# Fitting an antibody to an exposed phenylalanine among charges

A surface that mixes nonpolar and charged side chains poses a double problem: a binder must cover the former without depriving the latter of polar partners. On UPF0178 protein BA_3063/GBAA_3063/BAS2849, one such site spans two helices and nearby loops, with a phenylalanine among acidic and basic residues.

The target sequence is: MKIYVDADACPVKDVIIFEATKAEIPVILVTSFSHYSNAEQPKGVETIYVDSGADAADYRIMQLAQKEDLIVTQDYGLASLALAKGCIVLHHKGYKYTNENIEQLLQTRYLSAMVRKSGKRTKGPKPFTAEDKEKFRALFKSMIAL

The starting antibody Fv is: VH: EVQLQESGAELMKPGASVKISCKATGYNIIYHVMEWIKQRPGHSLEWIGEIFDGLKLAYYNEKVKGKVTFTADASSNTAYMQLSSLTSEDSAVYYCAREKKGTLYWGQGTTLTVSS VL: DIELTQSPATLSVTPGDSVSLSCRASQSIDRLLHWYQQKSHESPRLLIKYASTLVSGIPSRFSGSGSGTDFTLSINSVETEDFGVYFCQQDLGTVSTFGGGTKLDIK

Here is the predicted structure of the unmutated complex.
């Protein structure tokens, strides 16, 4: 198993690295050059930089990821492709993408985009909380167990 | 081979502070999580917390917040646990531990006695 | 905090007996439960991780089962070296806790 993280604006990178290091599972952070960082990375963590073009991170992740690898992303399009490839796919708010829920998540994204095009404001996403982080930690530890 | 060598037994007075060391050999402590565990005589194991010095992250049991501080020294490959404001309830054996490939490696334990 | 209740507190048996030790969690912990053995004057030893995975080097007479809230450690044909205290540990989320222990004594 390897873990691929769509790392642009990922609020749980520290949890992923912490718990994956305990489990001795490799972590690959995929991010754009616009988010370049000089921060040191622990052993077993690699960062891959991609161009800032649309879907560049998605393409790179799908090129590298194999069946039964774990992907952390907030992008429902990437999640759909990764599920079709047989990957385990998690959202940073502590839920697993499934074939059953992905269609509804994609429809919700489409409807929100249509409301914004009409000139109406939608409610923004709720702030990421410590409770969300703990929910993700518990799920992530369960998924990498064994 | 991973080995964890803890500091020797300590006899302390109430109100003092003590620093327990855990020297690692066979790996570099800044790249791995270190666990700290307490056991009072005749009691169960108590999780104190964990430190990952490579991320500058430490997590503590709420019951020890303000009493315990974890640190690490990369140059000596040694982890430390400091306990402050000692009471008789702090009298226990203290273990450091690290998991590698499903095997948990323990220090030999440090016996702390707080006597009034 | 997630509480773990171990039963019985003490179990007296003869070598060759088969035994089961119980650990019950106050809420679901999925499979994130580990079993330890501690002999007198020794550091604990990990036996079973994730409810049922036998750690390398642990005798096959040890086995674990359960998920959610109810977990069992089984020892098939107890040997004299197996006497000691057994602890369960939950590892869900950030804060970990241990059960109170089960002492396995010679009858």
């Amino acid at each position: 198993m390897k873990i691929y993280v769509d790392a642009d604006a990922c609020p749980v990178k520290d949890v992923i690295i912490f718990e994956a290091t305990k489990a001795e599972i490799p972590v690959i952070l995929v991010t754009s050059f616009s988010h370049y960082s000089n921060a040191e990375q622990p052993k077993g963590v690699e960062t891959i930089y991609v161009d800032s073009g649309a879907d560049a991170a998605d393409y790179r992740i799908m090129q590298l990821a194999q069946k039964e690898d774990l992907i952390v992303t907030q992008d429902y399009g990437l999640a759909s492709l990764a599920l079709a490839k047989g990957c385990i796919v998690l959202h940073h708010k502590g839920y697993k993408y499934t074939n059953e829920n992905i269609e509804q998540l994609l429809q919700t994204r489409y409807l929100s985009a249509m409301v914004r095009k009409s000139g109406k404001r939608t409610k923004g996403p709720k702030p990421f909380t410590a409770e969300d982080k703990e929910k993700f930690r518990a799920l992530f530890k369960s998924m990498i167990a064994l | 081979e991973v080995q964890l060598q803890e500091s020797g037994a300590e006899l302390m007075k109430p109100g003092a502070s003590v620093k327990i060391s855990c020297k690692a050999t066979g790996y570099n402590i800044i790249y791995h999580v270190m666990e700290w565990i307490k056991q009072r005589p005749g009691h169960s194991l108590e999780w104190i917390g964990e430190i990952f010095d490579g991320l500058k992250l430490a997590y503590y049991n709420e019951k020890v917040k303000g009493k315990v501080t974890f640190t690490a020294d990369a140059s000596s490959n040694t982890a430390y646990m400091q306990l402050s404001s000692l009471t008789s309830e702090d009298s226990a054996v203290y273990y450091c531990a690290r998991e590698k490939k499903g095997t948990l490696y323990w220090g030999q334990g440090t016996t702390l006695t707080v006597s009034s | 905090d997630i509480e773990l209740t171990q039963s019985p507190a003490t179990l007296s048996v003869t070598p060759g007996d088969s035994v089961s030790l119980s650990c019950r969690a106050s809420q679901s912990i999925d499979r994130l439960l580990h079993w330890y053995q501690q002999k007198s004057h020794e550091s604990p030893r990990l036996l079973i991780k994730y409810a049922s995975t036998l750690v390398s080097g642990i005798p096959s007479r040890f086995s674990g089962s359960g998920s959610g809230t109810d977990f069992t450690l089984s020892i098939n044909s107890v040997e004299t070296e197996d006497f000691g205290v057994y602890f369960c540990q939950q590892d869900l989320g950030t804060v970990s806790t241990f059960g109170g222990g089960t002492k396995l004594d010679i009858k």

Numbering is sequential along each chain. All structures and outcomes here are computed, not measured. Each trial modifies the incumbent, the best design so far, and is judged against it.

## The helical face around target F18 and R137

Trial 1 makes heavy-chain Y59L, replacing a tyrosine that lies against target F18 and R137 and hydrogen-bonds to the arginine. The predicted effect is strongly negative. No reliable complex emerges, perhaps because leucine cannot span the two helices as the aromatic side chain does.

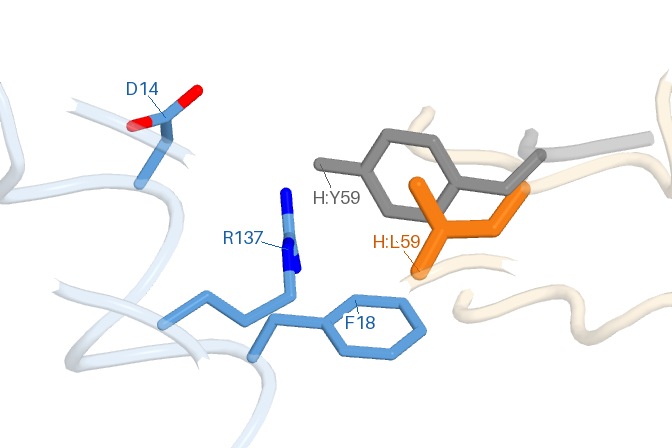
Heavy-chain Y59L is shown with the old side chain gray, the new one orange, and target D14, F18 and R137 blue. These views use one predicted model apiece and draw its polar contacts as dashes; a bond that most other predictions lack is treated as absent in the text.

Trial 2 combines heavy-chain L55F with light-chain T53I and G93L. The leucine covers target I17, F18 and P42, the threonine grazes target L146, and the glycine backbone hydrogen-bonds to target K141. Together they have a negative predicted effect. The isoleucine packs against target L146, but the phenylalanine misses F18, and the new leucine's backbone bonds to R137 instead of K141. Heavy-chain Y59 also loses its bond to target R137. Any of these shifts could contribute.

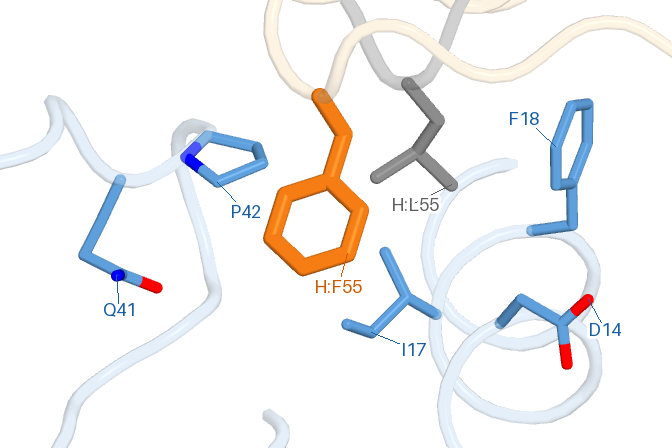
Heavy-chain L55F appears with target I17, F18 and P42.

Trial 3 introduces heavy-chain E35Y, E50S and Y59N. Both glutamates form salt bridges with target K22, and the second joins the tyrosine against target F18. The predicted effect is sharply negative, leaving the binding geometry uncertain. Lost charge pairing and lost aromatic packing are both plausible causes.

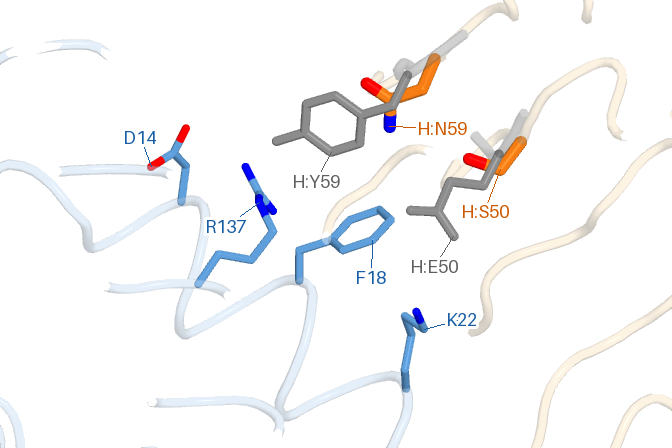
Heavy-chain Y59N and E50S appear with target F18, K22 and R137.

Trial 4 tests light-chain G93N alone, at the glycine bonded to target K141. Here the predicted effect is negative. Asparagine only brushes target E134, R137 and K141, and the backbone bond disappears. Heavy-chain L55 also leaves target F18, and heavy-chain Y59 loses its hydrogen bond, so the cost may lie in disturbed neighbors.

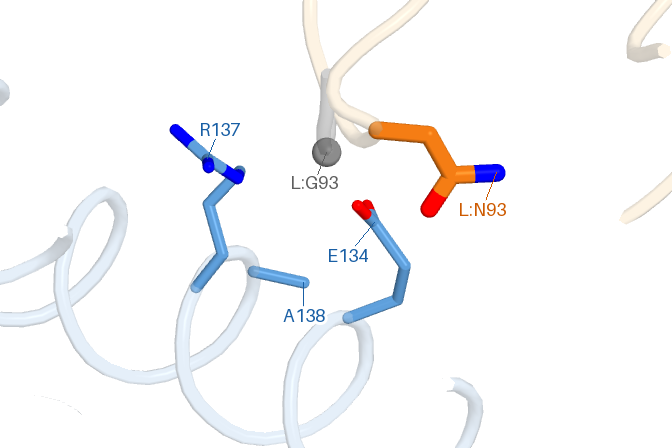
Light-chain G93N appears with target E134, R137 and A138.

## The target's C-terminus and neighboring helices

Trial 5 makes heavy-chain L55R and R98L with light-chain Y50F. The leucine sits on the patch around target F18, the arginine just reaches target E24, and the tyrosine covers target A145 and L146. A large negative effect is predicted, with no dependable complex. Placing a charge on the nonpolar patch is one possible cause, though it is not tested alone.

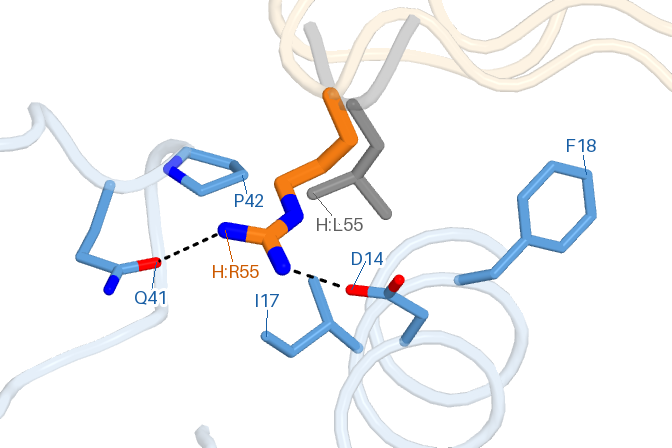
Heavy-chain L55R appears with target I17, F18 and P42.

Trial 6 joins heavy-chain L57A to light-chain G93L and V95K. The leucine touches target F18, the glycine bonds to target K141, and the valine has no lasting partner. The predicted effect is negative. Alanine still reaches target F18, but the glycine's replacement again bonds to target R137, while heavy-chain Y59 and light-chain T94 lose their bonds to that arginine. The echo of trial 2 suggests that leucine rearranges this polar cluster.

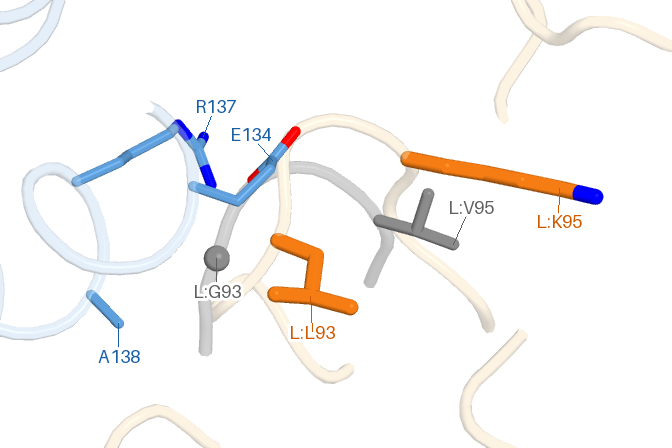
Light-chain G93L and V95K appear with target E134, R137 and A138.

Trial 7 makes light-chain T53N, where threonine skims target L146. The predicted effect is positive, and this design becomes the incumbent. Asparagine hydrogen-bonds to the backbone of target L146, probably because its amide reaches farther than threonine's hydroxyl. Elsewhere, heavy-chain Y31 gains a bond to target E40, and heavy-chain L57 meets target D14.

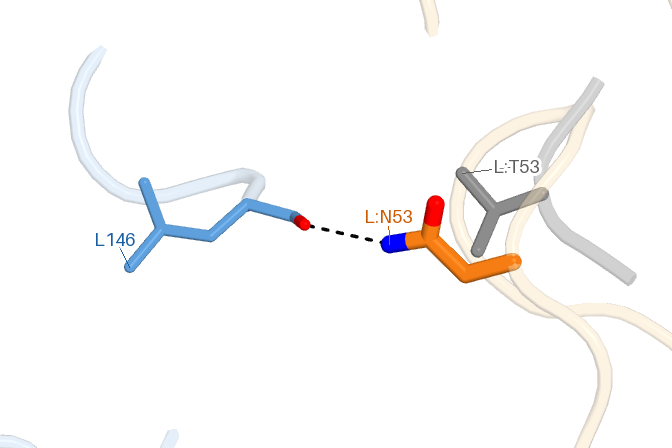
Light-chain T53N appears with target L146.

## The light-chain contacts along target E134 to S142

Trial 8 combines heavy-chain L57Y with light-chain L92W and T94E. The first leucine touches target D14 and F18, the second touches target A138, and the threonine hydrogen-bonds to target E134 and R137. The predicted effect is strongly negative, and no convincing arrangement forms. The larger rings may crowd the helices, and the glutamate may repel target E134.

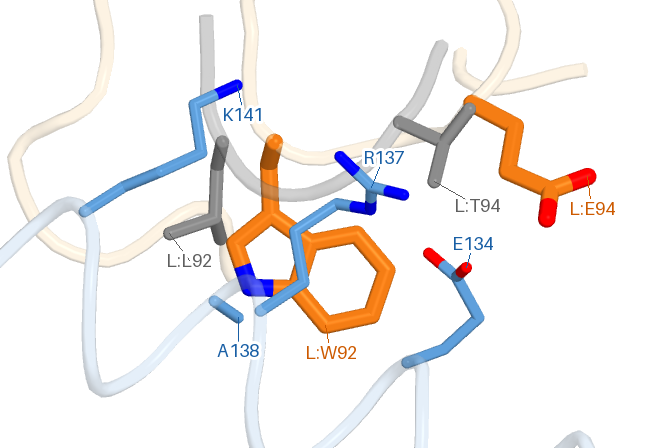
Light-chain T94E and L92W appear with target E134, R137 and A138.

Trial 9 makes heavy-chain Y59I with light-chain L32Y and D91T. The tyrosine spans target F18 and R137, the leucine rests on target K141 and S142, and the aspartate forms a salt bridge with target K141. Their predicted effect is heavily negative. The antibody cannot be placed reliably, possibly because an aromatic contact and a charge pair are removed together.

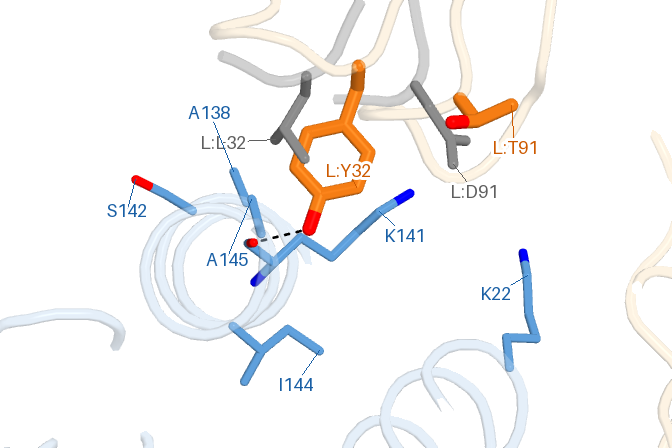
Light-chain L32Y and D91T appear with target K22, K141 and S142.

Trial 10 introduces heavy-chain L55Y and G102Y with light-chain T94V. The leucine covers target I17 and F18, the glycine grazes target E24, and the threonine bonds to target E134 and R137. The result is a large negative predicted effect. Heavy-chain Y102 reaches target L146, but heavy-chain Y55 misses target F18, valine makes none of threonine's hydrogen bonds, and heavy-chain Y59 leaves target R137. A ring at heavy-chain position 55 again seems a poor fit.

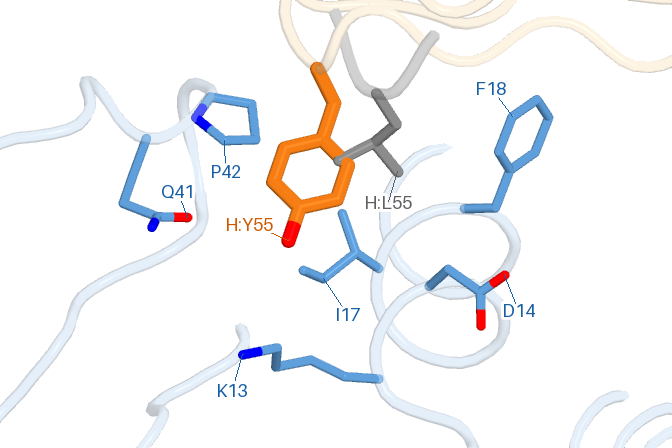
Heavy-chain L55Y appears with target I17, F18 and P42.

## The nonpolar patch and its polar rim

Trial 11 makes heavy-chain F52L, L57V and L104A. The phenylalanine contacts target F18, T21 and P42, the first leucine contacts target D14 and F18, and the second has no stable target contact. With a positive predicted effect, all three enter the incumbent. Heavy-chain L52 and V57 both retain target F18, and heavy-chain E50 gains a salt bridge to target R137, although hydrogen bonds to that arginine are lost. Smaller side chains may let the surfaces settle together differently.

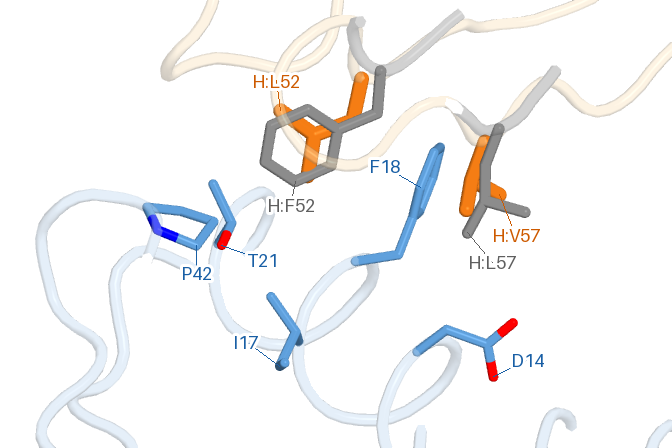
Heavy-chain F52L and L57V appear with target D14, F18, T21 and P42.

Trial 12 tests heavy-chain Y31F, E50G and Y59S. The first tyrosine lies on target P42 and K43, the glutamate pairs with target K22 and R137, and the second tyrosine covers target F18 and R137. The predicted effect is steeply negative, with no trustworthy complex. As in trial 3, stripping the central glutamate and tyrosine is a likely cause.

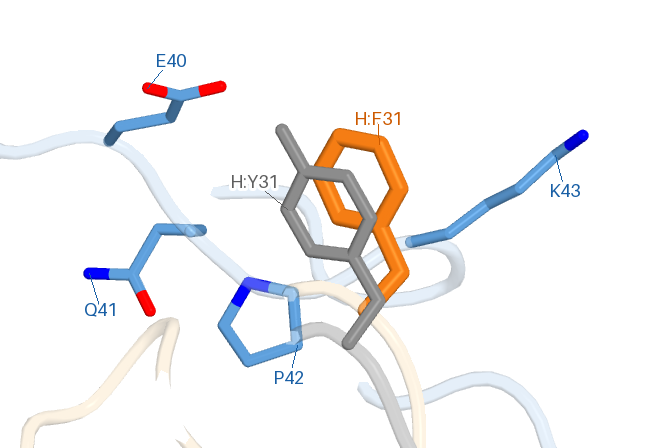
Heavy-chain Y31F appears with target E40, P42 and K43.

Trial 13 makes heavy-chain V33A, L52F and K100Y. The valine touches target F18 and K22, the leucine touches target F18 and T21, and the lysine skims target E24. A strongly negative effect is predicted. The substituted positions keep their partners, while heavy-chain E35 and E50 lose salt bridges to target K22 and R137, respectively. These contacts do not fully explain so large a drop.

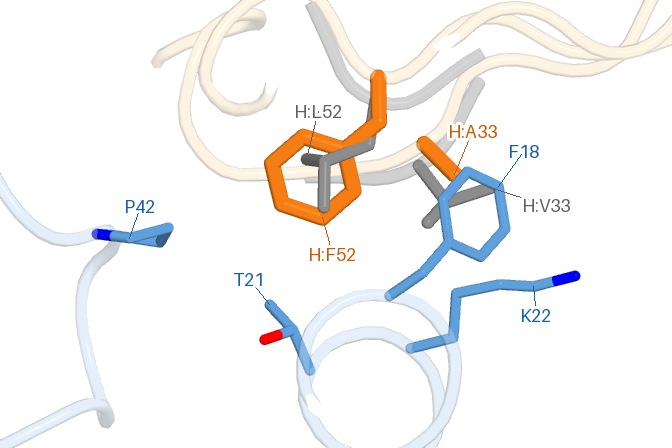
Heavy-chain L52F and V33A appear with target F18, T21 and K22.

Trial 14 introduces heavy-chain I30V, Y31D and K100S. The isoleucine has no consistent partner, the tyrosine rests on target P42 and K43, and the lysine grazes target E24. The predicted effect is positive, and all three are carried forward. Aspartate hydrogen-bonds to the backbone of target K43, while target E24 gains a bond from the serine and a salt bridge from heavy-chain R98. Hydrogen bonds to target R137 return as its salt bridge disappears. Better polar pairing probably helps, but no substitution can be credited alone.

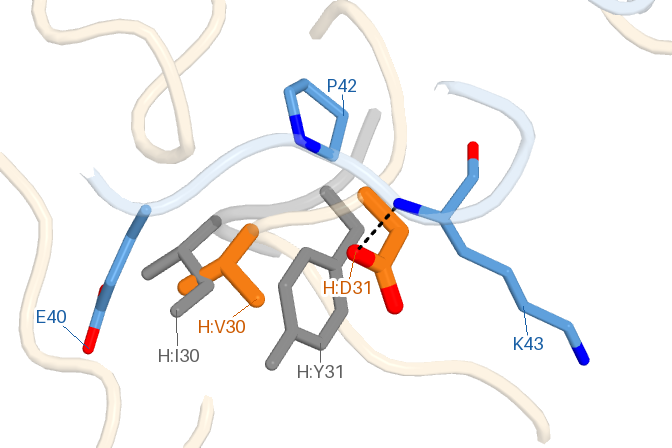
Heavy-chain Y31D and I30V appear with target E40, P42 and K43.

Trial 15 applies light-chain G93N to this incumbent, whose glycine still bonds to target K141. The predicted effect is roughly neutral, so glycine stays. The backbone bond again vanishes, but the heavy-chain contacts lost in trial 4 survive, suggesting that the cost depends on the surrounding sequence.

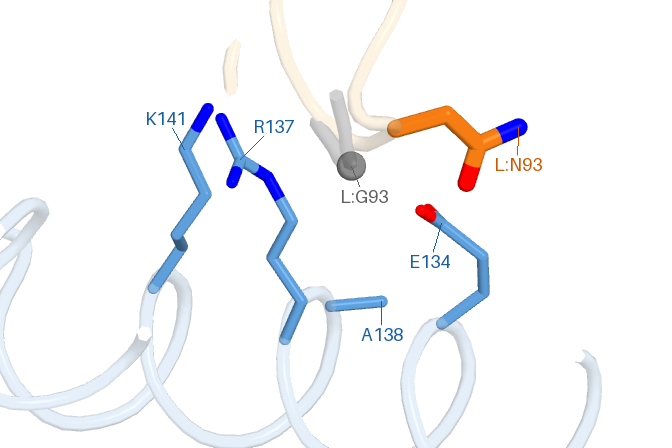
Light-chain G93N appears with target E134, R137, A138 and K141.

## The whole interface

The best design carries heavy-chain I30V, Y31D, F52L, L57V, K100S and L104A with light-chain T53N. Its interface is confidently modelled and predicted to be far better than the starting one.

Its sequence is: VH: EVQLQESGAELMKPGASVKISCKATGYNIVDHVMEWIKQRPGHSLEWIGEILDGLKVAYYNEKVKGKVTFTADASSNTAYMQLSSLTSEDSAVYYCARESKGTAYWGQGTTLTVSS VL: DIELTQSPATLSVTPGDSVSLSCRASQSIDRLLHWYQQKSHESPRLLIKYASNLVSGIPSRFSGSGSGTDFTLSINSVETEDFGVYFCQQDLGTVSTFGGGTKLDIK

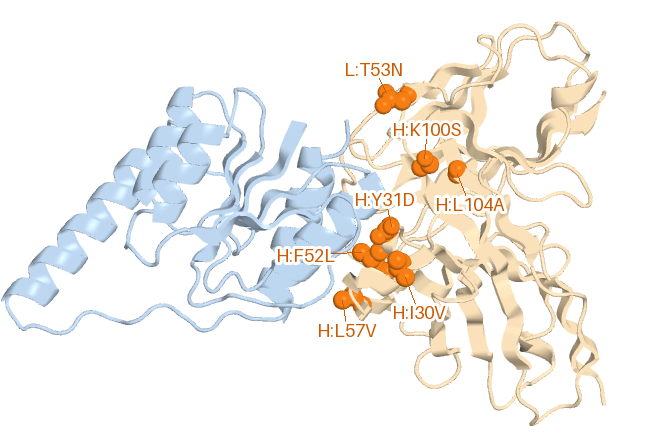
The final complex shows the target pale blue, the binder pale orange, and side chains that differ from the start as orange spheres.

The predictions favor covering target F18 with aliphatic side chains at heavy-chain positions 33, 52, 55 and 57, while heavy-chain Y59 spans target F18 and R137. They favor acids at heavy-chain 50 and light-chain 91 facing target K22 and K141, and the light-chain T94 hydroxyl beside target E134 and R137. At the rim, light-chain L32 and Y50 supply packing, and short polar residues supply hydrogen bonds: heavy-chain D31 and S100 to target K43 and E24, and light-chain N53 to target L146.

The predictions most clearly disfavor replacing heavy-chain Y59 with a smaller, nonaromatic residue, and they show no gain from enlarging light-chain G93. On the weaker evidence of combined substitutions, they also discourage removing the central acids, placing a ring or positive charge at heavy-chain 55, and adding bulk against the helices.